# Design review: a minibinder for an SPT4 homolog

The starting design was a 64-residue minibinder directed at the transcription elongation factor SPT4 homolog from Mesangiospermae. All structures and binding effects described here were computed, not measured.

Target sequence: MGSAPAQIPTSFGHELRACLRCRLVKTYDQFRDAGCENCPFFKMEEDHERIVEVTTPNFNGIISVMDPSRSWAARWLRIGKFAPGCYTLAVSEPLTEEMQHVCQEERVQYVPPKRM

Starting binder: QEIVDIRFKDPIPRSRAREYMREFERELRRDGFRIISARVEGNRIIIRARNPEGGLVIFNVFLQ

Computed backbone of the complex, before any changes:
Amino acid sequence: MGSAPAQIPTSFGHELRACLRCRLVKTYDQFRDAGCENCPFFKMEEDHERIVEVTTPNFNGIISVMDPSRSWAARWLRIGKFAPGCYTLAVSEPLTEEMQHVCQEERVQYVPPKRM
Amino acid sequence: QEIVDIRFKDPIPRSRAREYMREFERELRRDGFRIISARVEGNRIIIRARNPEGGLVIFNVFLQ
């Protein structure tokens, strides 16, 4: 998958959701149509229940990162290995235990939110 | 030097800008930044800070 950029949100409003693993920000429709570019193993495409399970509307601050591998800010936010795109600074809820196990099985890193 | 632009899904009103600025400064200090200056200017909060490695980072926090 390499360095291809993720989709960019088409609007900034209440339809935005953030991936609970990587904090990528896209609209609900974008997650429904293409999932999370960093987390294809969630298999959320066309699956409303999965989208609601692995993404959250509960976030606010958003940054755009065009070159995450060369950005100190991206390393600080632990998104340096993720696709270029829009990310929230933080989410306030963790992945469900089931989805954390999926991350384990896929051998990908998951770091829960600092202030739960 | 690095520039970090922060925007909001739910805009922060100008009347709450200084409160947000102080909270964000606290978060930055907790993460090891050294704040050089912080001010509200027009439609944004501008914070100049040194990251833990000494590099300059400019935060532009856009208000509405």

The binder's first strand lay along the target. Binder E2 hydrogen-bonded to target S71 and the backbone of W72 and A73, binder I6 rested against target I63 and L89, and binder R7 paired its backbone with target I62. The following loop, binder F8 to D10, gathered around target N60.

Two tryptophans on a target helix formed a second patch. Target W76 met binder L28, D31, F33 and F59, while target W72 met binder F33, N51 and P52. Nearby, binder E53 formed a salt bridge with target R75.

Each variant was built on the best design so far, the incumbent, and compared with it. All mutations were in the binder.

## 1. E53D

E53D left predicted affinity essentially unchanged and was not kept. The shorter loop acid gave up the salt bridge to target R75 and hydrogen-bonded to target W72 instead, apparently an even trade.

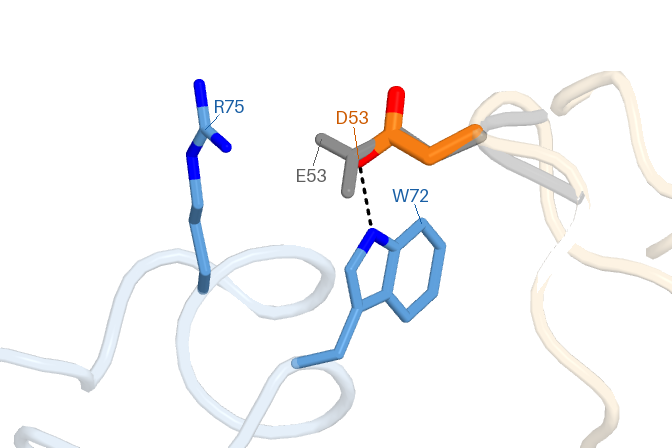
E53D beside target W72 and R75, with the old side chain gray, the new one orange and target residues blue. The close-ups each come from a single predicted structure, whose polar contacts are dashed; only those that persist from model to model count as bonds in the text.

## 2. E23R

With E23R, predicted affinity stayed about level, and so the incumbent remained. Neither side chain held a consistent contact with the target from this position in the first helix, which probably explains why reversing the charge mattered so little.

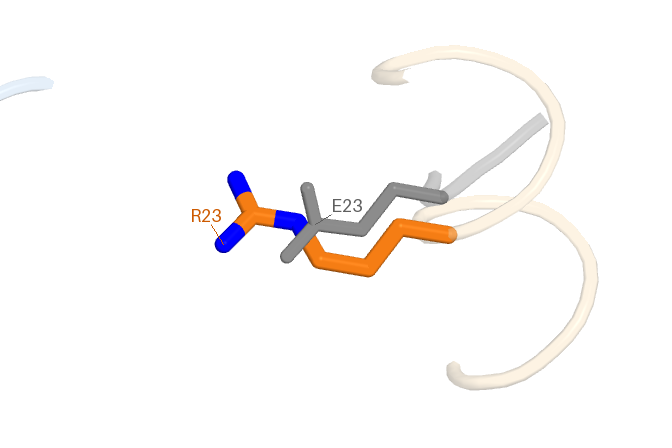
E23R, with no target residue close enough to be drawn.

## 3. V4Y/K9Y

V4Y/K9Y was predicted to destabilize the complex severely and was discarded. Binder V4, on the first strand, had only grazed target I63 and A73. Binder K9 had lain against target G13, L16 and F59 and hydrogen-bonded to P57 and N60. The variant could not be placed reliably on the target. Either bulky ring may have crowded the interface, but their effects could not be separated.

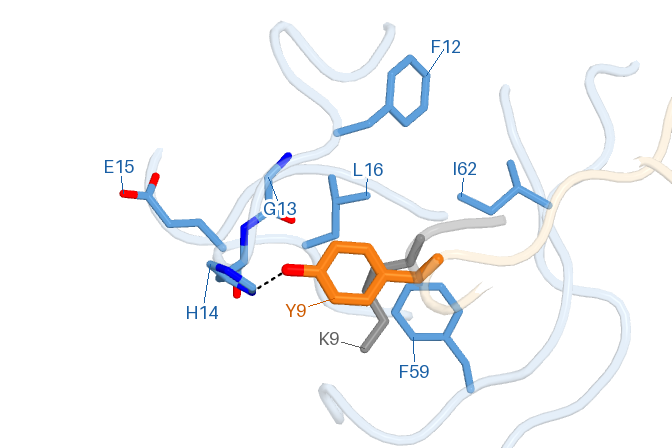
K9Y among target F12, G13, H14, E15, L16, F59 and I62.

## 4. E2D

Predicted affinity decreased sharply with E2D, which was dropped. No dependable binding mode emerged. The glutamate had reached target S71 and the backbone of W72 and A73. Aspartate has the same charge but is one methylene shorter, suggesting that reach was essential to those hydrogen bonds.

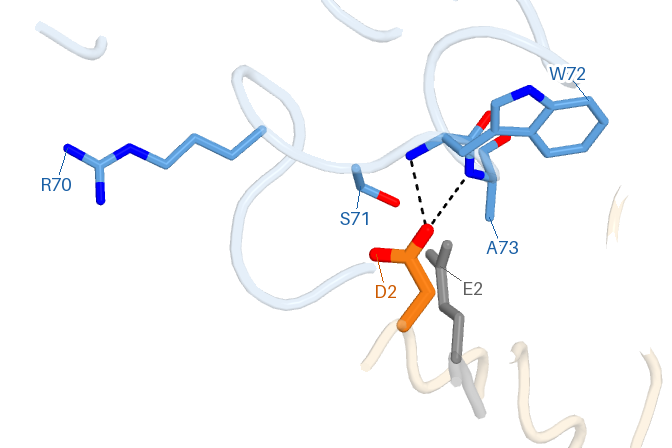
E2D near target R70, S71, W72 and A73.

## 5. E27R/F33H

E27R/F33H was expected to reduce affinity and was not adopted. In the binder's helix, E27 had lightly brushed target R115, whereas R27 brushed target L89. In the following loop, F33 had contacted both target tryptophans, but H33 retained only W76. A smaller, more polar ring plausibly suited that patch less well, although the charge reversal may also have contributed.

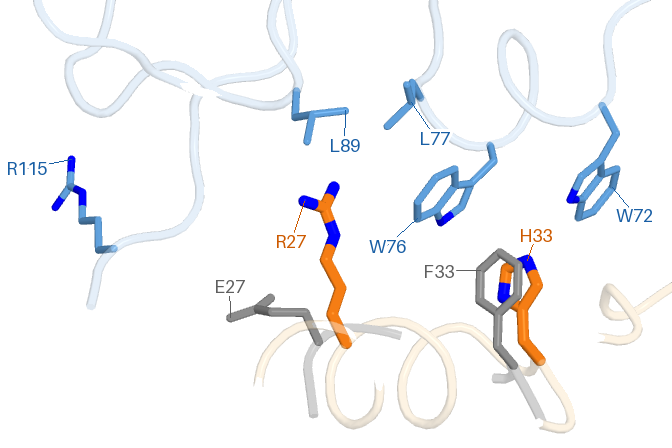
F33H and E27R with target W72, W76, L77, L89 and R115.

## 6. R7M

R7M made no appreciable difference to predicted affinity, and the incumbent stood. Methionine preserved the backbone hydrogen bond to target I62 and added contact with target F12. This strand position seemed to contribute mainly through its main chain.

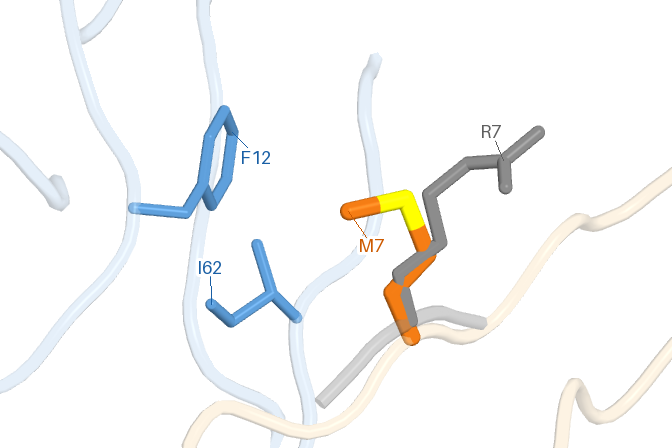
R7M next to target F12 and I62.

## 7. K9D/F33Y

A large decrease in predicted affinity followed K9D/F33Y, and the pair was rejected. Its position on the target was too uncertain to read new contacts. Aspartate may have been too short to replace lysine along target G13, L16 and F59, and tyrosine brought a hydroxyl to the ring that had met target W72 and W76. Either could have been costly.

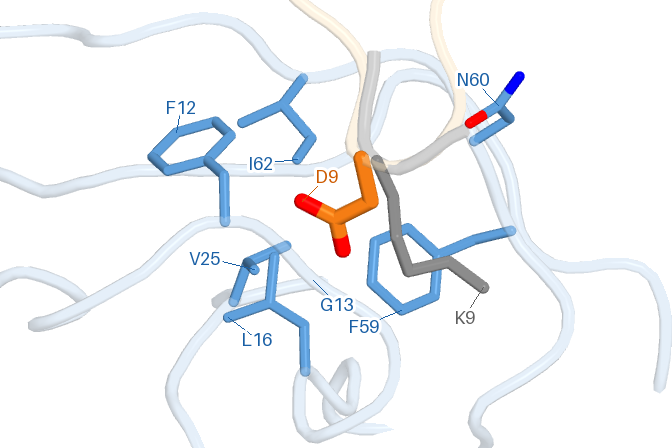
K9D, laid onto the earlier design's pose, with target F12, G13, L16, V25, F59, N60 and I62.

## 8. V57M

V57M was predicted to stabilize the complex and became the incumbent. Valine, on the binder's fourth strand, had made no lasting contact, while methionine reached target W72 and A73. Its longer, flexible, nonpolar side chain probably filled space against the target helix. Binder E53 also gained a hydrogen bond to target W72, and binder E2 lost its close fit against A73 while still bonding to that residue's backbone.

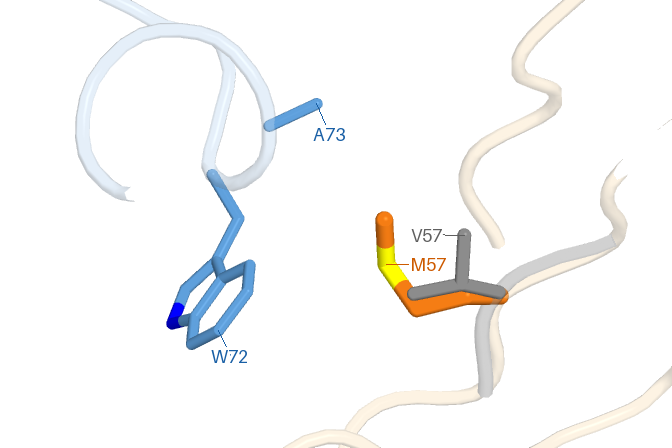
V57M alongside target W72 and A73.

## 9. E2D/E53D

E2D/E53D was expected to reduce affinity greatly and was set aside. Binder D2 bonded only to the backbone of target W72, losing S71 and A73. Binder D53 kept the glutamate's interactions with target W72 and R75. Elsewhere, binder V4 gained contact with target I63, and binder K9 lost target L16. Given the earlier single mutations, E2D was the likely cause.

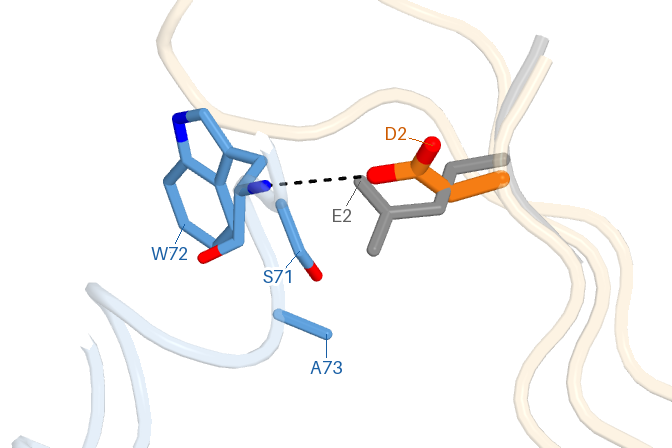
E2D with target S71, W72 and A73.

## 10. K9E/D31N

Predicted affinity decreased steeply for K9E/D31N, so neither mutation was retained. Binder E9 touched only target L16, without the lysine's hydrogen bonds to target P57, F59 and N60. Binder N31, in the helix, leaned on target W76 but lacked the aspartate's hydrogen bond. Binder D10, L28 and E53 also lost contacts with target N60, W76 and W72, respectively. Both patches were disturbed, and neither mutation could be singled out.

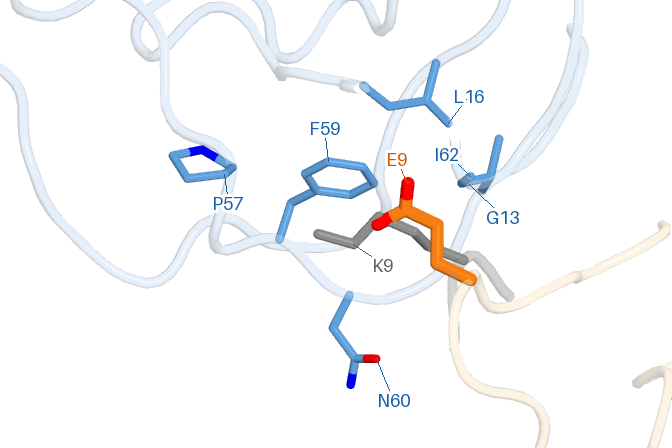
K9E amid target G13, L16, P57, F59, N60 and I62.

## 11. R7Y

R7Y was predicted neither to stabilize nor to destabilize the complex noticeably, and it was not carried forward. Like arginine and methionine, tyrosine maintained the backbone pairing with target I62, further evidence that the side chain was secondary here.

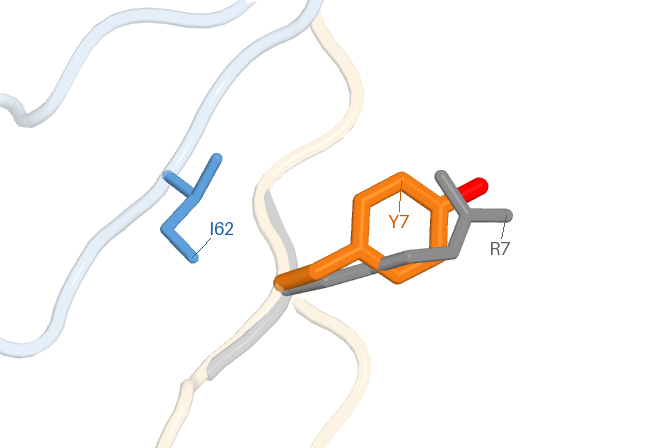
R7Y beside target I62.

## 12. F33Y

F33Y decreased predicted affinity, leaving the incumbent in place. Tyrosine stayed against target W76 but lost W72, as histidine had. Binder D31 settled closer to W76, while binder E53 lost its hydrogen bond to W72. Both replacements added polarity, suggesting that the site between the tryptophans preferred a wholly nonpolar ring.

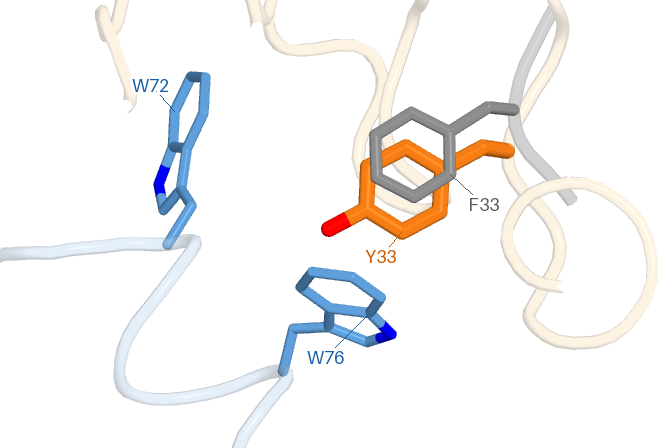
F33Y with target W72 and W76.

## 13. D31E

D31E was predicted to destabilize the complex and was passed over. Glutamate kept the hydrogen bond to target W76 and also rested against it. However, binder K9 and D10, in the distant loop, lost their hydrogen bonds to target N60. The longer side chain may have shifted the binder enough to loosen that loop.

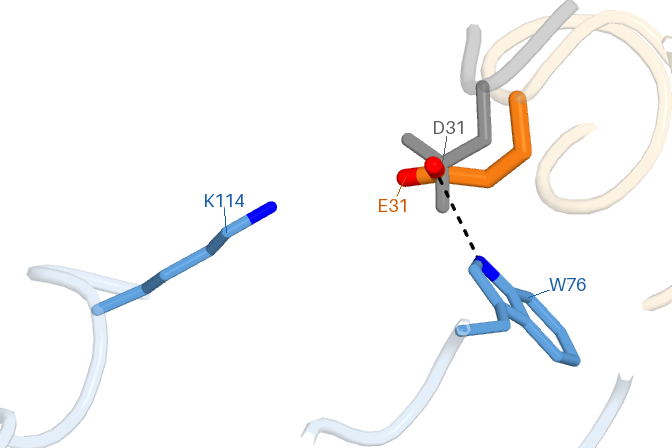
D31E near target W76 and K114.

## 14. I3V/E53D

I3V/E53D was expected to enhance affinity, and both mutations entered the incumbent. The contacts did not explain the gain. Neither residue at binder position 3, on the first strand, engaged the target consistently, and D53 reproduced the glutamate's bonds to target W72 and R75. E53D had been neutral alone, but before V57M, so the credit could not be assigned.

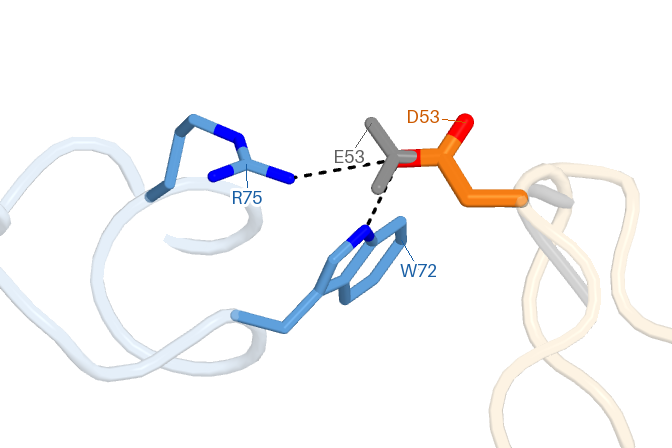
E53D next to target W72 and R75.

## 15. F8N/K9E

Predicted affinity increased with F8N/K9E, which became the incumbent. Binder F8 had rested on target N60 and G61, whereas N8 hydrogen-bonded to the G61 backbone. Binder E9 gave up the lysine's contacts with target P57, F59 and N60, lying instead along G13, H14 and L16 and bonding to the backbone of the last two. A carboxylate is well suited to exposed backbone NH groups.

Binder D10 lost its bond to target N60. Meanwhile binder I6 gained contact with target G61, binder M57 regained target W72, and binder D31 formed a salt bridge with target K114. K9E had fared badly alongside D31N, so its value may have depended on N8, on keeping D31, or on the intervening mutations.

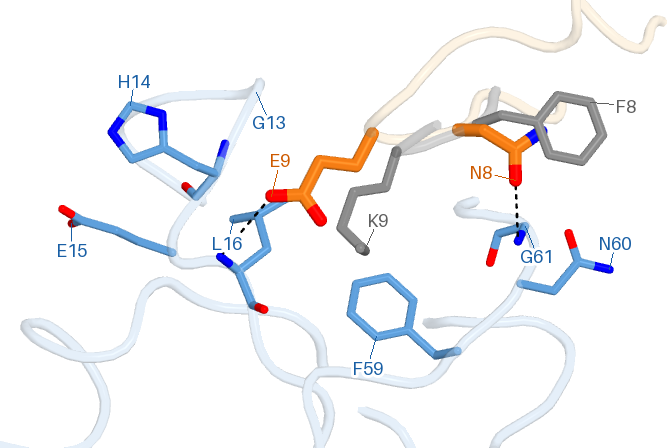
K9E and F8N with target G13, H14, E15, L16, F59, N60 and G61.

## 16. E2A

E2A was predicted to destabilize the complex drastically and was discarded. The variant had no trustworthy placement on the target. Alanine cannot make the glutamate's side-chain hydrogen bonds to target S71, W72 and A73. Together with E2D, this implied that the site needed both a polar tip and enough length to deliver it.

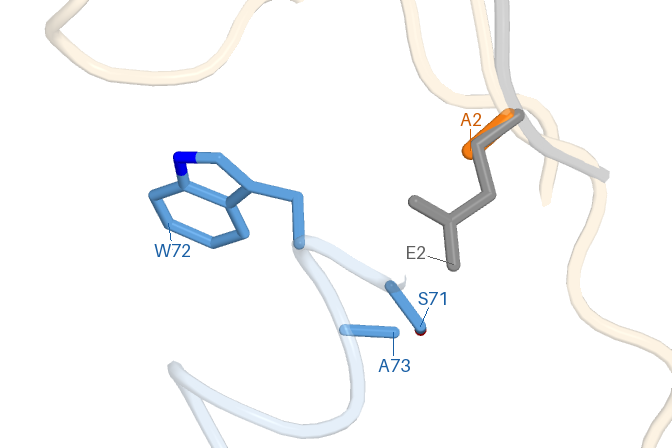
E2A, laid onto the earlier design's pose, beside target S71, W72 and A73.

## 17. E27Q/P52K

For E27Q/P52K, predicted affinity hardly moved, and the incumbent was retained. Binder Q27 lost the salt bridge that E27 had by then formed with target R115. Binder K52 only skimmed target W72, where the loop proline had sat snugly. Both contacts appeared dispensable, though the mutations were not tested separately.

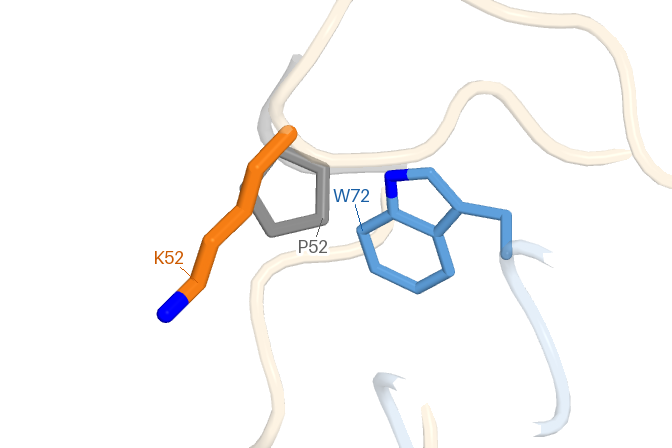
P52K near target W72.

## The final design and what the target favors

The best design was variant 15, carrying I3V/F8N/K9E/E53D/V57M. Its predicted affinity was far higher than the starting design's, and its interface was modelled with confidence.

Final binder: QEVVDIRNEDPIPRSRAREYMREFERELRRDGFRIISARVEGNRIIIRARNPDGGLMIFNVFLQ

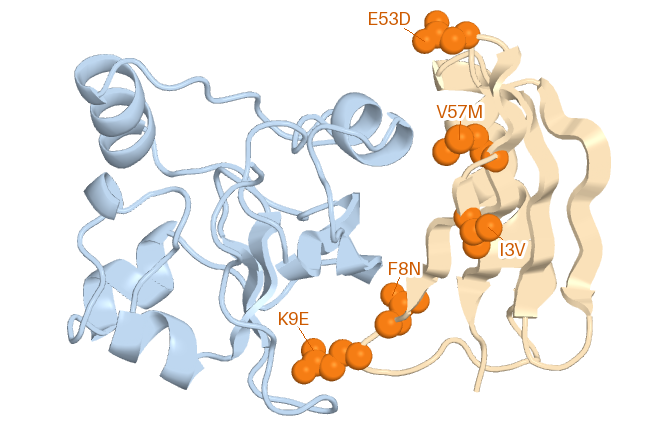
The whole final complex, with the target pale blue, the binder pale orange and side chains that differ from the start shown as orange spheres.

At the target helix, the predictions favored a glutamate at binder position 2, bonding to target S71 and the backbone of W72 and A73. Target W72 and W76 called for nonpolar company: phenylalanine at binder position 33 and methionine at 57, with binder L28 and F59, which were never varied, also meeting W76. Aspartate was preferred at binder position 31, where it bonded to target W76 and K114.

Along the target strand, binder position 7 supplied backbone pairing with target I62 and tolerated varied side chains. Nonpolar binder V4 and I6 covered target I63, with I6 also reaching L89. In the next loop, binder N8 and E9 were favored as a pair, bonding to the backbone of target G61, H14 and L16. The final salt bridges from binder E23 and E27 to target R115 looked less important, although position 23 was varied only before its bridge appeared.

The predictions argued against shortening the side chain at position 2, adding polarity to the ring at 33 and lengthening the acid at 31. Tyrosine or aspartate at 9, tyrosine at 4 and asparagine at 31 also warranted caution, though each was tested only alongside another mutation.